Fitting a helical minibinder to a YCII-related domain from Smittium culicis

The difficulty at this site is that grease and charge sit side by side. A binder has to cover oily side chains while coping with acids and bases among them, plus a run of threonines. The target is the YCII-related domain-containing protein from Smittium culicis (the sequence may be one domain of it). Structures and outcomes alike are computed, not measured: each design is judged by interface scores taken from its predicted complex.

Target sequence: MNISSRLVRPAASVFQRAVFAAKPKFVTATRSNFSTSTSLLTSDKFFHVKIKDYTDLNCFERRMKVRDSHLKKLKPLLDNKTVVFGGALVGSGTNDSTTTMIGSVLVFRAETEANVRSILESDLYAKNNVWDMSTLEISEIKPILN
Starting binder, 70 residues: YLREFLMYYLIVKREAEKSGNKRIYEIYQMLKPVYDIYKRNGSLDEELLKKIIRFLKSQEPVREAMRNFH

Modelled complex:
Amino acid sequence: MNISSRLVRPAASVFQRAVFAAKPKFVTATRSNFSTSTSLLTSDKFFHVKIKDYTDLNCFERRMKVRDSHLKKLKPLLDNKTVVFGGALVGSGTNDSTTTMIGSVLVFRAETEANVRSILESDLYAKNNVWDMSTLEISEIKPILN
Amino acid sequence: YLREFLMYYLIVKREAEKSGNKRIYEIYQMLKPVYDIYKRNGSLDEELLKKIIRFLKSQEPVREAMRNFH
């Protein structure tokens, strides 16, 4: 079983690389065009996002290593109001500490949940195993805006 | 306790590197030997950790660093 999986895995790896080679330019242009066109829609929705960090002892160090780059990439999303706000989720059950960071909360303005998920999956915290994406919770909300 | 100490250590270390705050640098210097013991042994005494965390929570520059960290 594992031996058969290893033989199949090399073939799947070759296939995956060919797919990557075939798609670079239009995906990027499509994404840029999508961002440009969002100003025309009155159907923007708001999504609450909660994601837990991994619980291993090395997770916070991984977070610290990419934090500056993560915040730098987050800033344009805050400036154009794709992200309404965000913050670190703090824990409440670790020896009376409320300063223990256990994840993130964000609110997005987007047309679809799929847009939100795509942005989250490309985040440095997702790519560097800070966020445990299996814990991702996305809920549409109706905000009280001022 | 250990996860909480590691968070404090890394935040204090970053603030010591970023700012010129002498008190934060002093606290960093106090924590570094404890962190080095953890790296060598893979663990730390739980009662020591409780005392260190209580001390860190009493230090205003540390509380400020934790409040501003996001």

On the target, one helix presents F60, M64 and L71 along with E61, R67 and D68. The loop before it supplies T55 and L57, and T98 to M101 form another part of the site. The starting binder relies mostly on its helix 1, where L2, R3 and L6 lie against target L57, and M7, L10 and I11 reach target F60. This design is the first baseline.

The first variant is R14->Y + F69->I, and by the score it is level with the baseline, which stays. Binder R14, in helix 1, touches target M64, pairs with D68 and sits near the like charge of R67. Y14 keeps M64 and hydrogen-bonds to R67 and D68. In the C-terminal loop, binder F69 touches target F60, M64, R67 and M101, and I69 loses only F60. The tyrosine's polar contacts may offset the lost aromatic packing, but the two effects can't be separated.

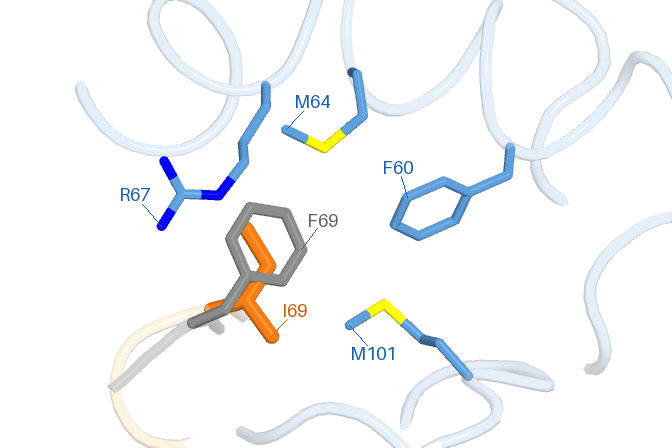
Binder F69->I, old side chain gray and new one orange, with target F60, M64, R67 and M101 in blue. Dashes in these pictures mark polar contacts in a single prediction; only those that persist from model to model count as bonds in the text.

Next comes R14->D alone. The predicted effect is positive, and D14 joins the baseline. The new acid still touches target M64, but it gives up the salt bridge with D68 and now sits near that like charge. Binder K18, also in helix 1, comes close to target R67. Removing one positive charge from beside R67 may be what helps, though the contacts alone don't settle it.

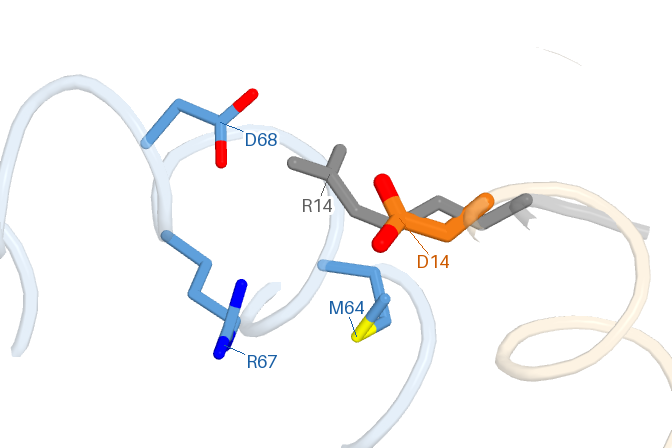
Binder R14->D beside target M64, R67 and D68.

I11->T, in the middle of helix 1, is expected to hurt, so I11 stays. Isoleucine packs against target F60, while threonine only grazes it. The likely reason is simple: a smaller, more polar side chain covers less of an aromatic ring.

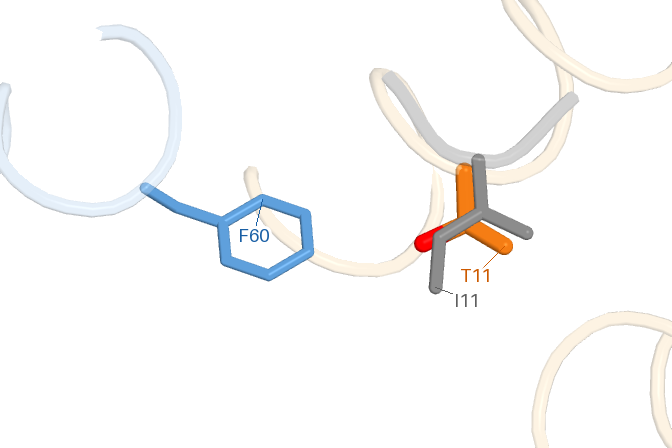
Binder I11->T facing target F60.

R3->Q + E4->D, near the start of helix 1, makes no clear difference by the score, and the baseline is unchanged. Binder R3 hydrogen-bonds to the backbone of target T55 and packs against L57; Q3 keeps only the packing. E4 has no steady contact, whereas D4 hydrogen-bonds to target T94. One polar contact is lost and one gained, which may be why the pair comes out even.

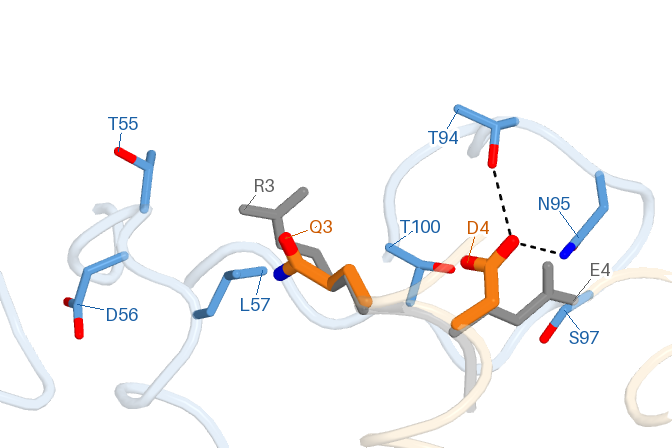
Binder R3->Q and E4->D near target T55, D56, L57, T94, N95, S97 and T100.

L2->I, at the first turn of helix 1, also scores about level, and L2 is kept. The leucine grazes target L57 and the isoleucine packs against it more fully. Both are oily and similar in size, so a near tie is unsurprising.

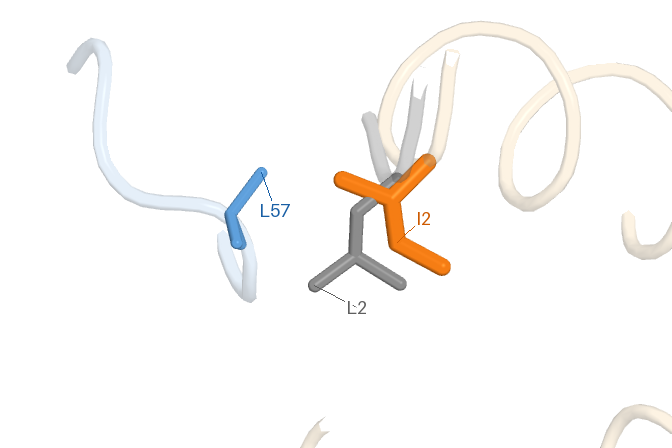
Binder L2->I next to target L57.

L6->F + F69->E is far inferior by the score and is dropped. In the baseline, binder L6 packs against target L57, and F69 sits among F60, M64, R67 and M101. The model can't place either new side chain reliably, so there are no new contacts to read. An acid where an aromatic was buried is a plausible problem, but this pair doesn't show which replacement does the damage.

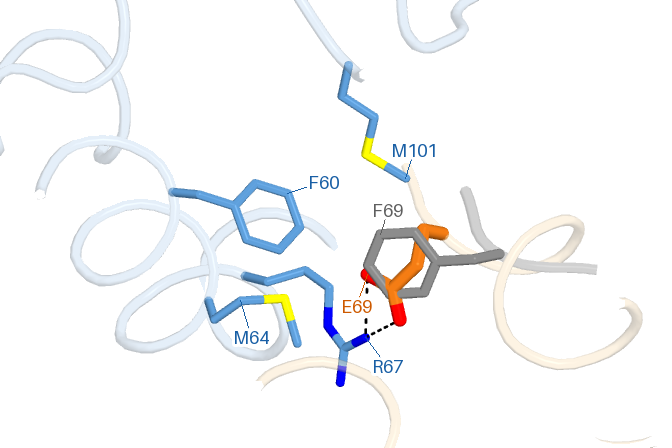
Binder F69->E with target F60, M64, R67 and M101.

E4->D returns, this time by itself. It is superior by the score, and D4 enters the baseline. E4 touches nothing steadily; D4 makes light contact with target T98 and T100. The shorter acid may suit this threonine-lined spot better, though such faint contacts explain little of the gain.

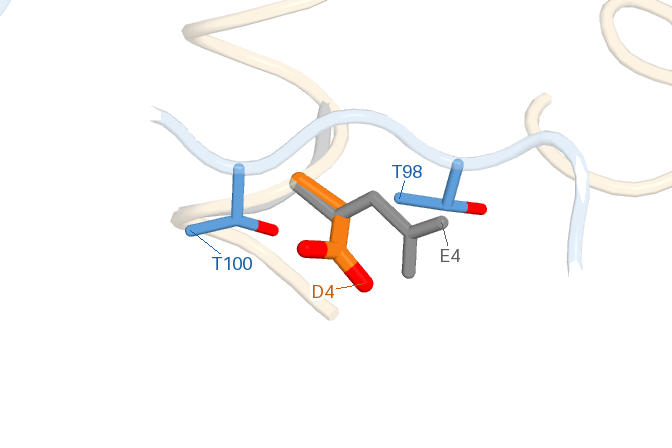
Binder E4->D near target T98 and T100, with the old binder laid onto the new pose.

R3->K + S19->T + Y28->E + H70->F is a four-part variant. It is expected to help, and all four replacements are carried forward. K3 keeps both of R3's contacts, the hydrogen bond to the backbone of target T55 and the packing on L57. Positions 19 and 28 touch nothing steadily before or after. At the C-terminus, F70 keeps the backbone hydrogen bond to target R67 that H70 made and adds packing on L71. Binder D4 and K57 now pack against target T98. The oily contact with L71 is a reasonable candidate for the gain, but no single replacement can claim it.

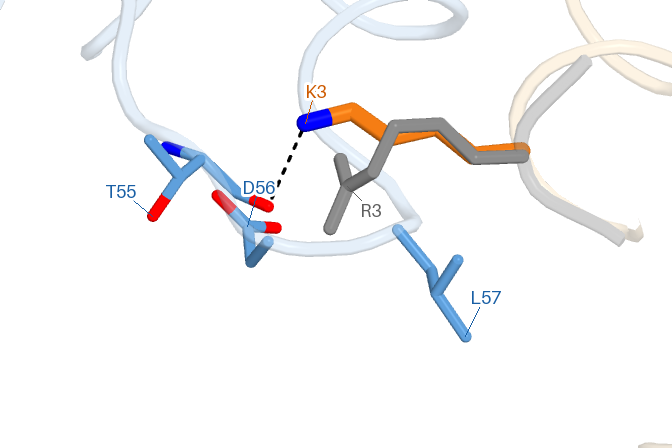
Binder R3->K near target T55, D56 and L57.

With I24->L + F69->H, the predicted effect is negative, and the baseline stands. I24, in helix 2, has no steady contact in either form. H69 keeps target F60, M64 and R67, adds a backbone hydrogen bond to R67 and loses M101. Elsewhere, F70 leaves target L71 for V90, while Y1 gains T94 and Y38 gains N58. Histidine is more polar than phenylalanine, which may suit this oily pocket less well.

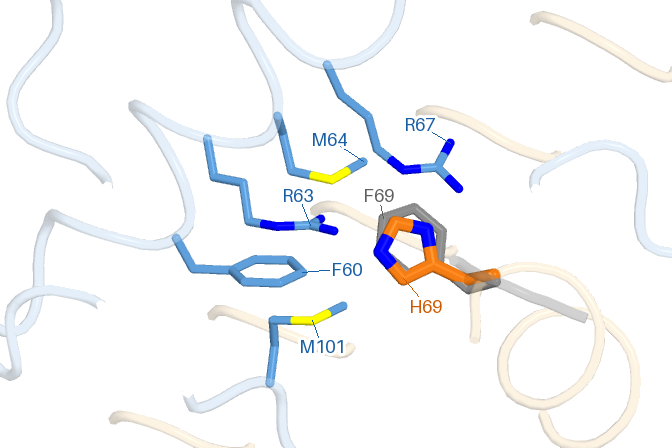
Binder F69->H near target F60, R63, M64, R67 and M101, with the old binder laid onto the new pose.

Y1->K + L2->E + D4->K + L10->Y is far inferior by the score, and none of it is kept. K1 loses a faint touch on target D96, E2 packs against L57, K4 still packs against T98, and Y10 keeps F60 and E61 while adding a hydrogen bond to E61. The whole binder shifts, and F70 trades target L71 for V90 and T99. Most local contacts survive, so they don't explain so large a drop; an acid placed against oily L57 is one suspect among four.

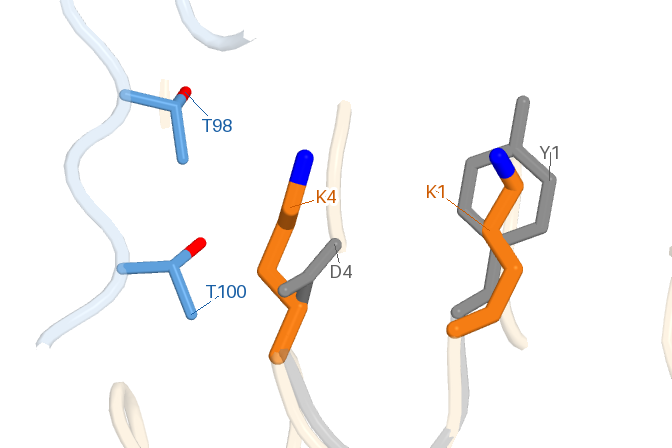
Binder Y1->K and D4->K near target T98 and T100, with the old binder laid onto the new pose.

L6->K + M7->L is expected to hurt badly, and the baseline holds. L6 lightly touches target L57 and F60. K6 instead hydrogen-bonds to N58 and to the backbone of L57, and L7 packs against F60 and T100 just as M7 does. The new hydrogen bonds evidently don't rescue the score. A charge in an oily spot may be costly, though the pair isn't separated.

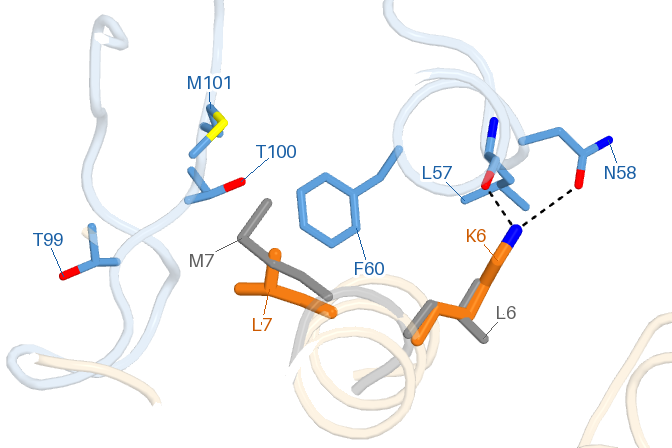
Binder L6->K and M7->L near target L57, N58, F60, T99, T100 and M101.

Q59->E sits in a loop with no steady target contact in either form. The score barely notices it, and Q59 remains. Binder D4 no longer packs against target T98 in this model, yet the result is level. A position this far from the target has little direct say.

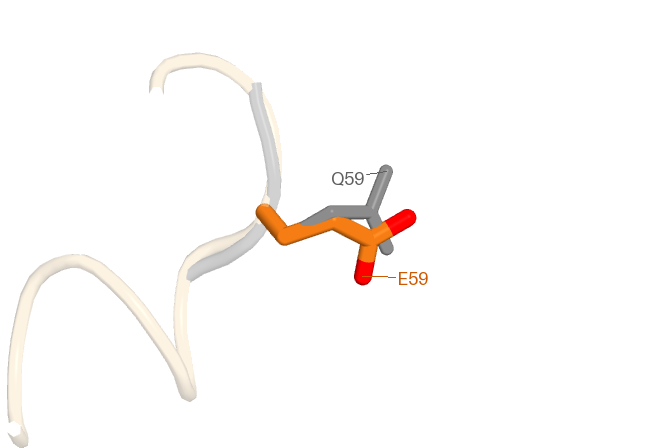
Binder Q59->E, with the old binder laid onto the new pose and no target residue close enough to be drawn.

L6->F, now on its own, is inferior by the score, so L6 stays. The phenylalanine packs more fully against target L57 than the leucine does, L2 also gains L57, and M66 gains T99, while Y8 loses T98. On contacts alone this looks like an improvement, so they don't explain the loss; the ring's extra bulk may be awkward here.

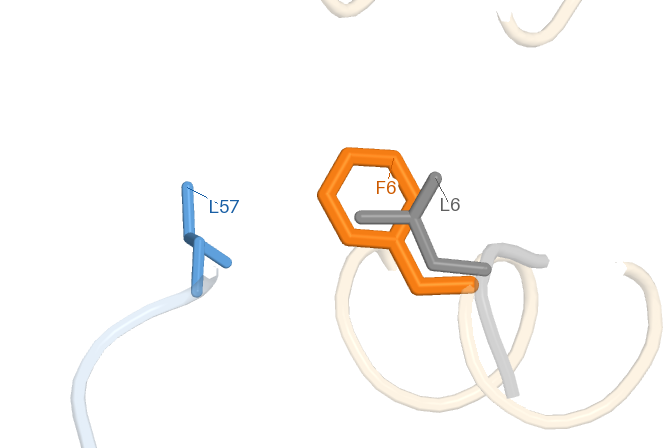
Binder L6->F beside target L57.

K3->R + D4->E + D14->Y + K39->R is strongly negative in predicted effect, and all four are dropped. R3 keeps K3's contacts and adds the backbone of target D56. E4 loses T98. Y14 keeps M64 and hydrogen-bonds to D68, but gives up D14's salt bridge with R67. R39, in helix 2, keeps the salt bridge with E61. Losing an acid beside R67 is a plausible part of the cost, shared in unknown measure with the rest.

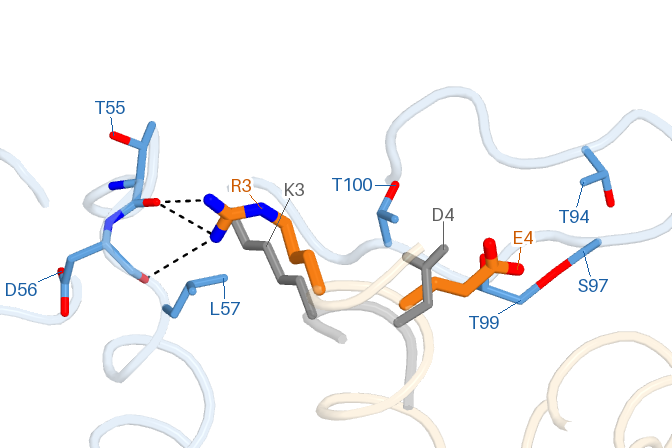
Binder K3->R and D4->E near target T55, D56, L57, T94, S97, T99 and T100.

K39->M tests that helix 2 position alone. It is expected to hurt, and K39 remains. The lysine forms a salt bridge with target E61, and methionine makes no steady contact. An uncharged side chain can't answer E61's negative charge, which fits the result.

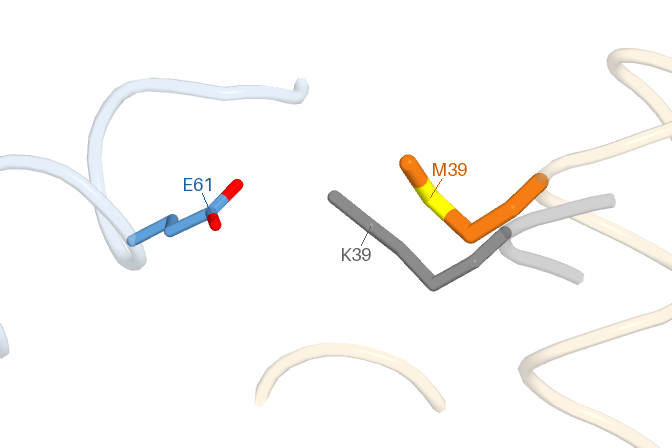
Binder K39->M near target E61.

Y8->M + Y38->F is superior by the score, and both replacements join the baseline. In helix 1, Y8 packs against target T98, while M8 only skims it. In helix 2, Y38 lightly touches L57 and N58, while F38 packs firmly on L57, where binder L2 now packs too. Swapping a polar hydroxyl for a plain ring beside a leucine makes sense, but the credit belongs to the pair.

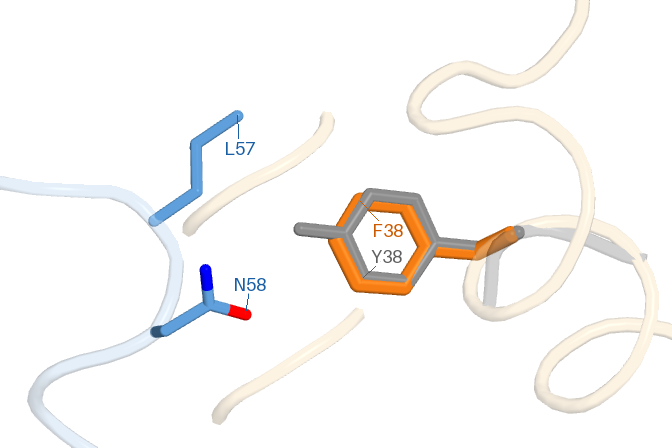
Binder Y38->F near target L57 and N58, with the old binder laid onto the new pose.

T19->S + F69->P is far inferior by the score, and the baseline stays. Position 19 has no steady contact either way. F69 packs against target F60, M64, R67 and M101; P69 keeps only a backbone hydrogen bond to R67. The pose shifts, with D4 losing its hydrogen bond to the backbone of T94 and F70 losing L71. The missing aromatic packing probably matters most.

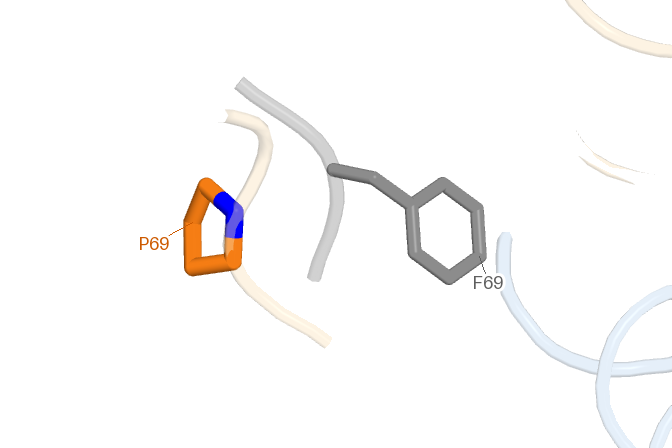
Binder F69->P, with the old binder laid onto the new pose and no target residue close enough to be drawn.

L2->M + L6->V + L10->H + N68->S has a negative predicted effect and is not adopted. M2 still packs on target L57, V6 touches L57 and F60 only lightly, and H10 keeps F60 and E61 while adding M64. N68 has no steady contact before or after. The pose shifts, and F70 leaves L71 for V90 and T99. The smaller valine may cover L57 less well, but four replacements are tangled together.

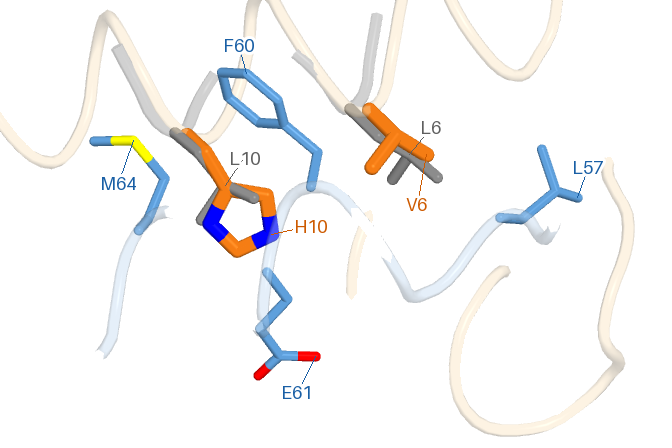
Binder L6->V and L10->H near target L57, F60, E61 and M64.

The best design overall is therefore the Y8->M + Y38->F variant, which also carries K3, D4, D14, T19, E28 and F70. By the score it is far superior to the starting binder.

Final sequence: YLKDFLMMYLIVKDEAEKTGNKRIYEIEQMLKPVYDIFKRNGSLDEELLKKIIRFLKSQEPVREAMRNFF

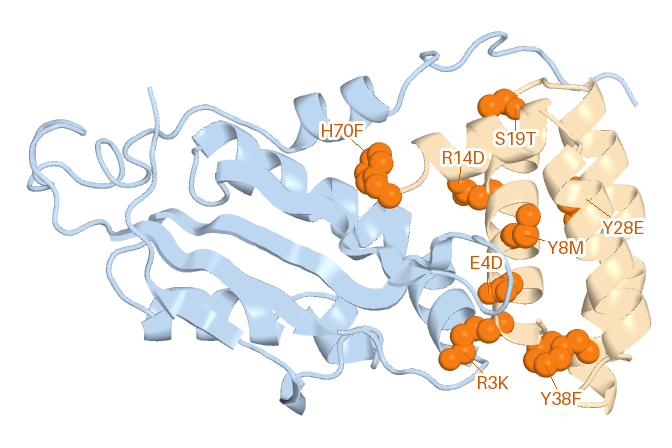
The whole final complex, target pale blue and binder pale orange, with the side chains that differ from the start as orange spheres.

What does this target want from a binder? The predictions favor an oily face on helix 1. Position 11 needs a greasy side chain against target F60, and position 6 does best as leucine: phenylalanine alone scores worse, and lysine and valine fare badly in mixed variants. Position 2 tolerates leucine or isoleucine against L57. Position 69 looks best as phenylalanine; histidine, glutamate and proline all sit in losing variants and isoleucine in a level one, though never alone. Phenylalanine at 38 and 70 appears in winning combinations, against L57 and L71.

Charge needs matching by place. The predictions favor an acid at 14, near R67, and a lysine at 39, facing E61. At position 4, aspartate beats glutamate when tested alone. Lysine at 3 looks sound, but its own share is unproven. The things to avoid are polar or charged side chains in the oily spots, and the assumption that more contacts mean a better score: L6->F gains contacts and still loses.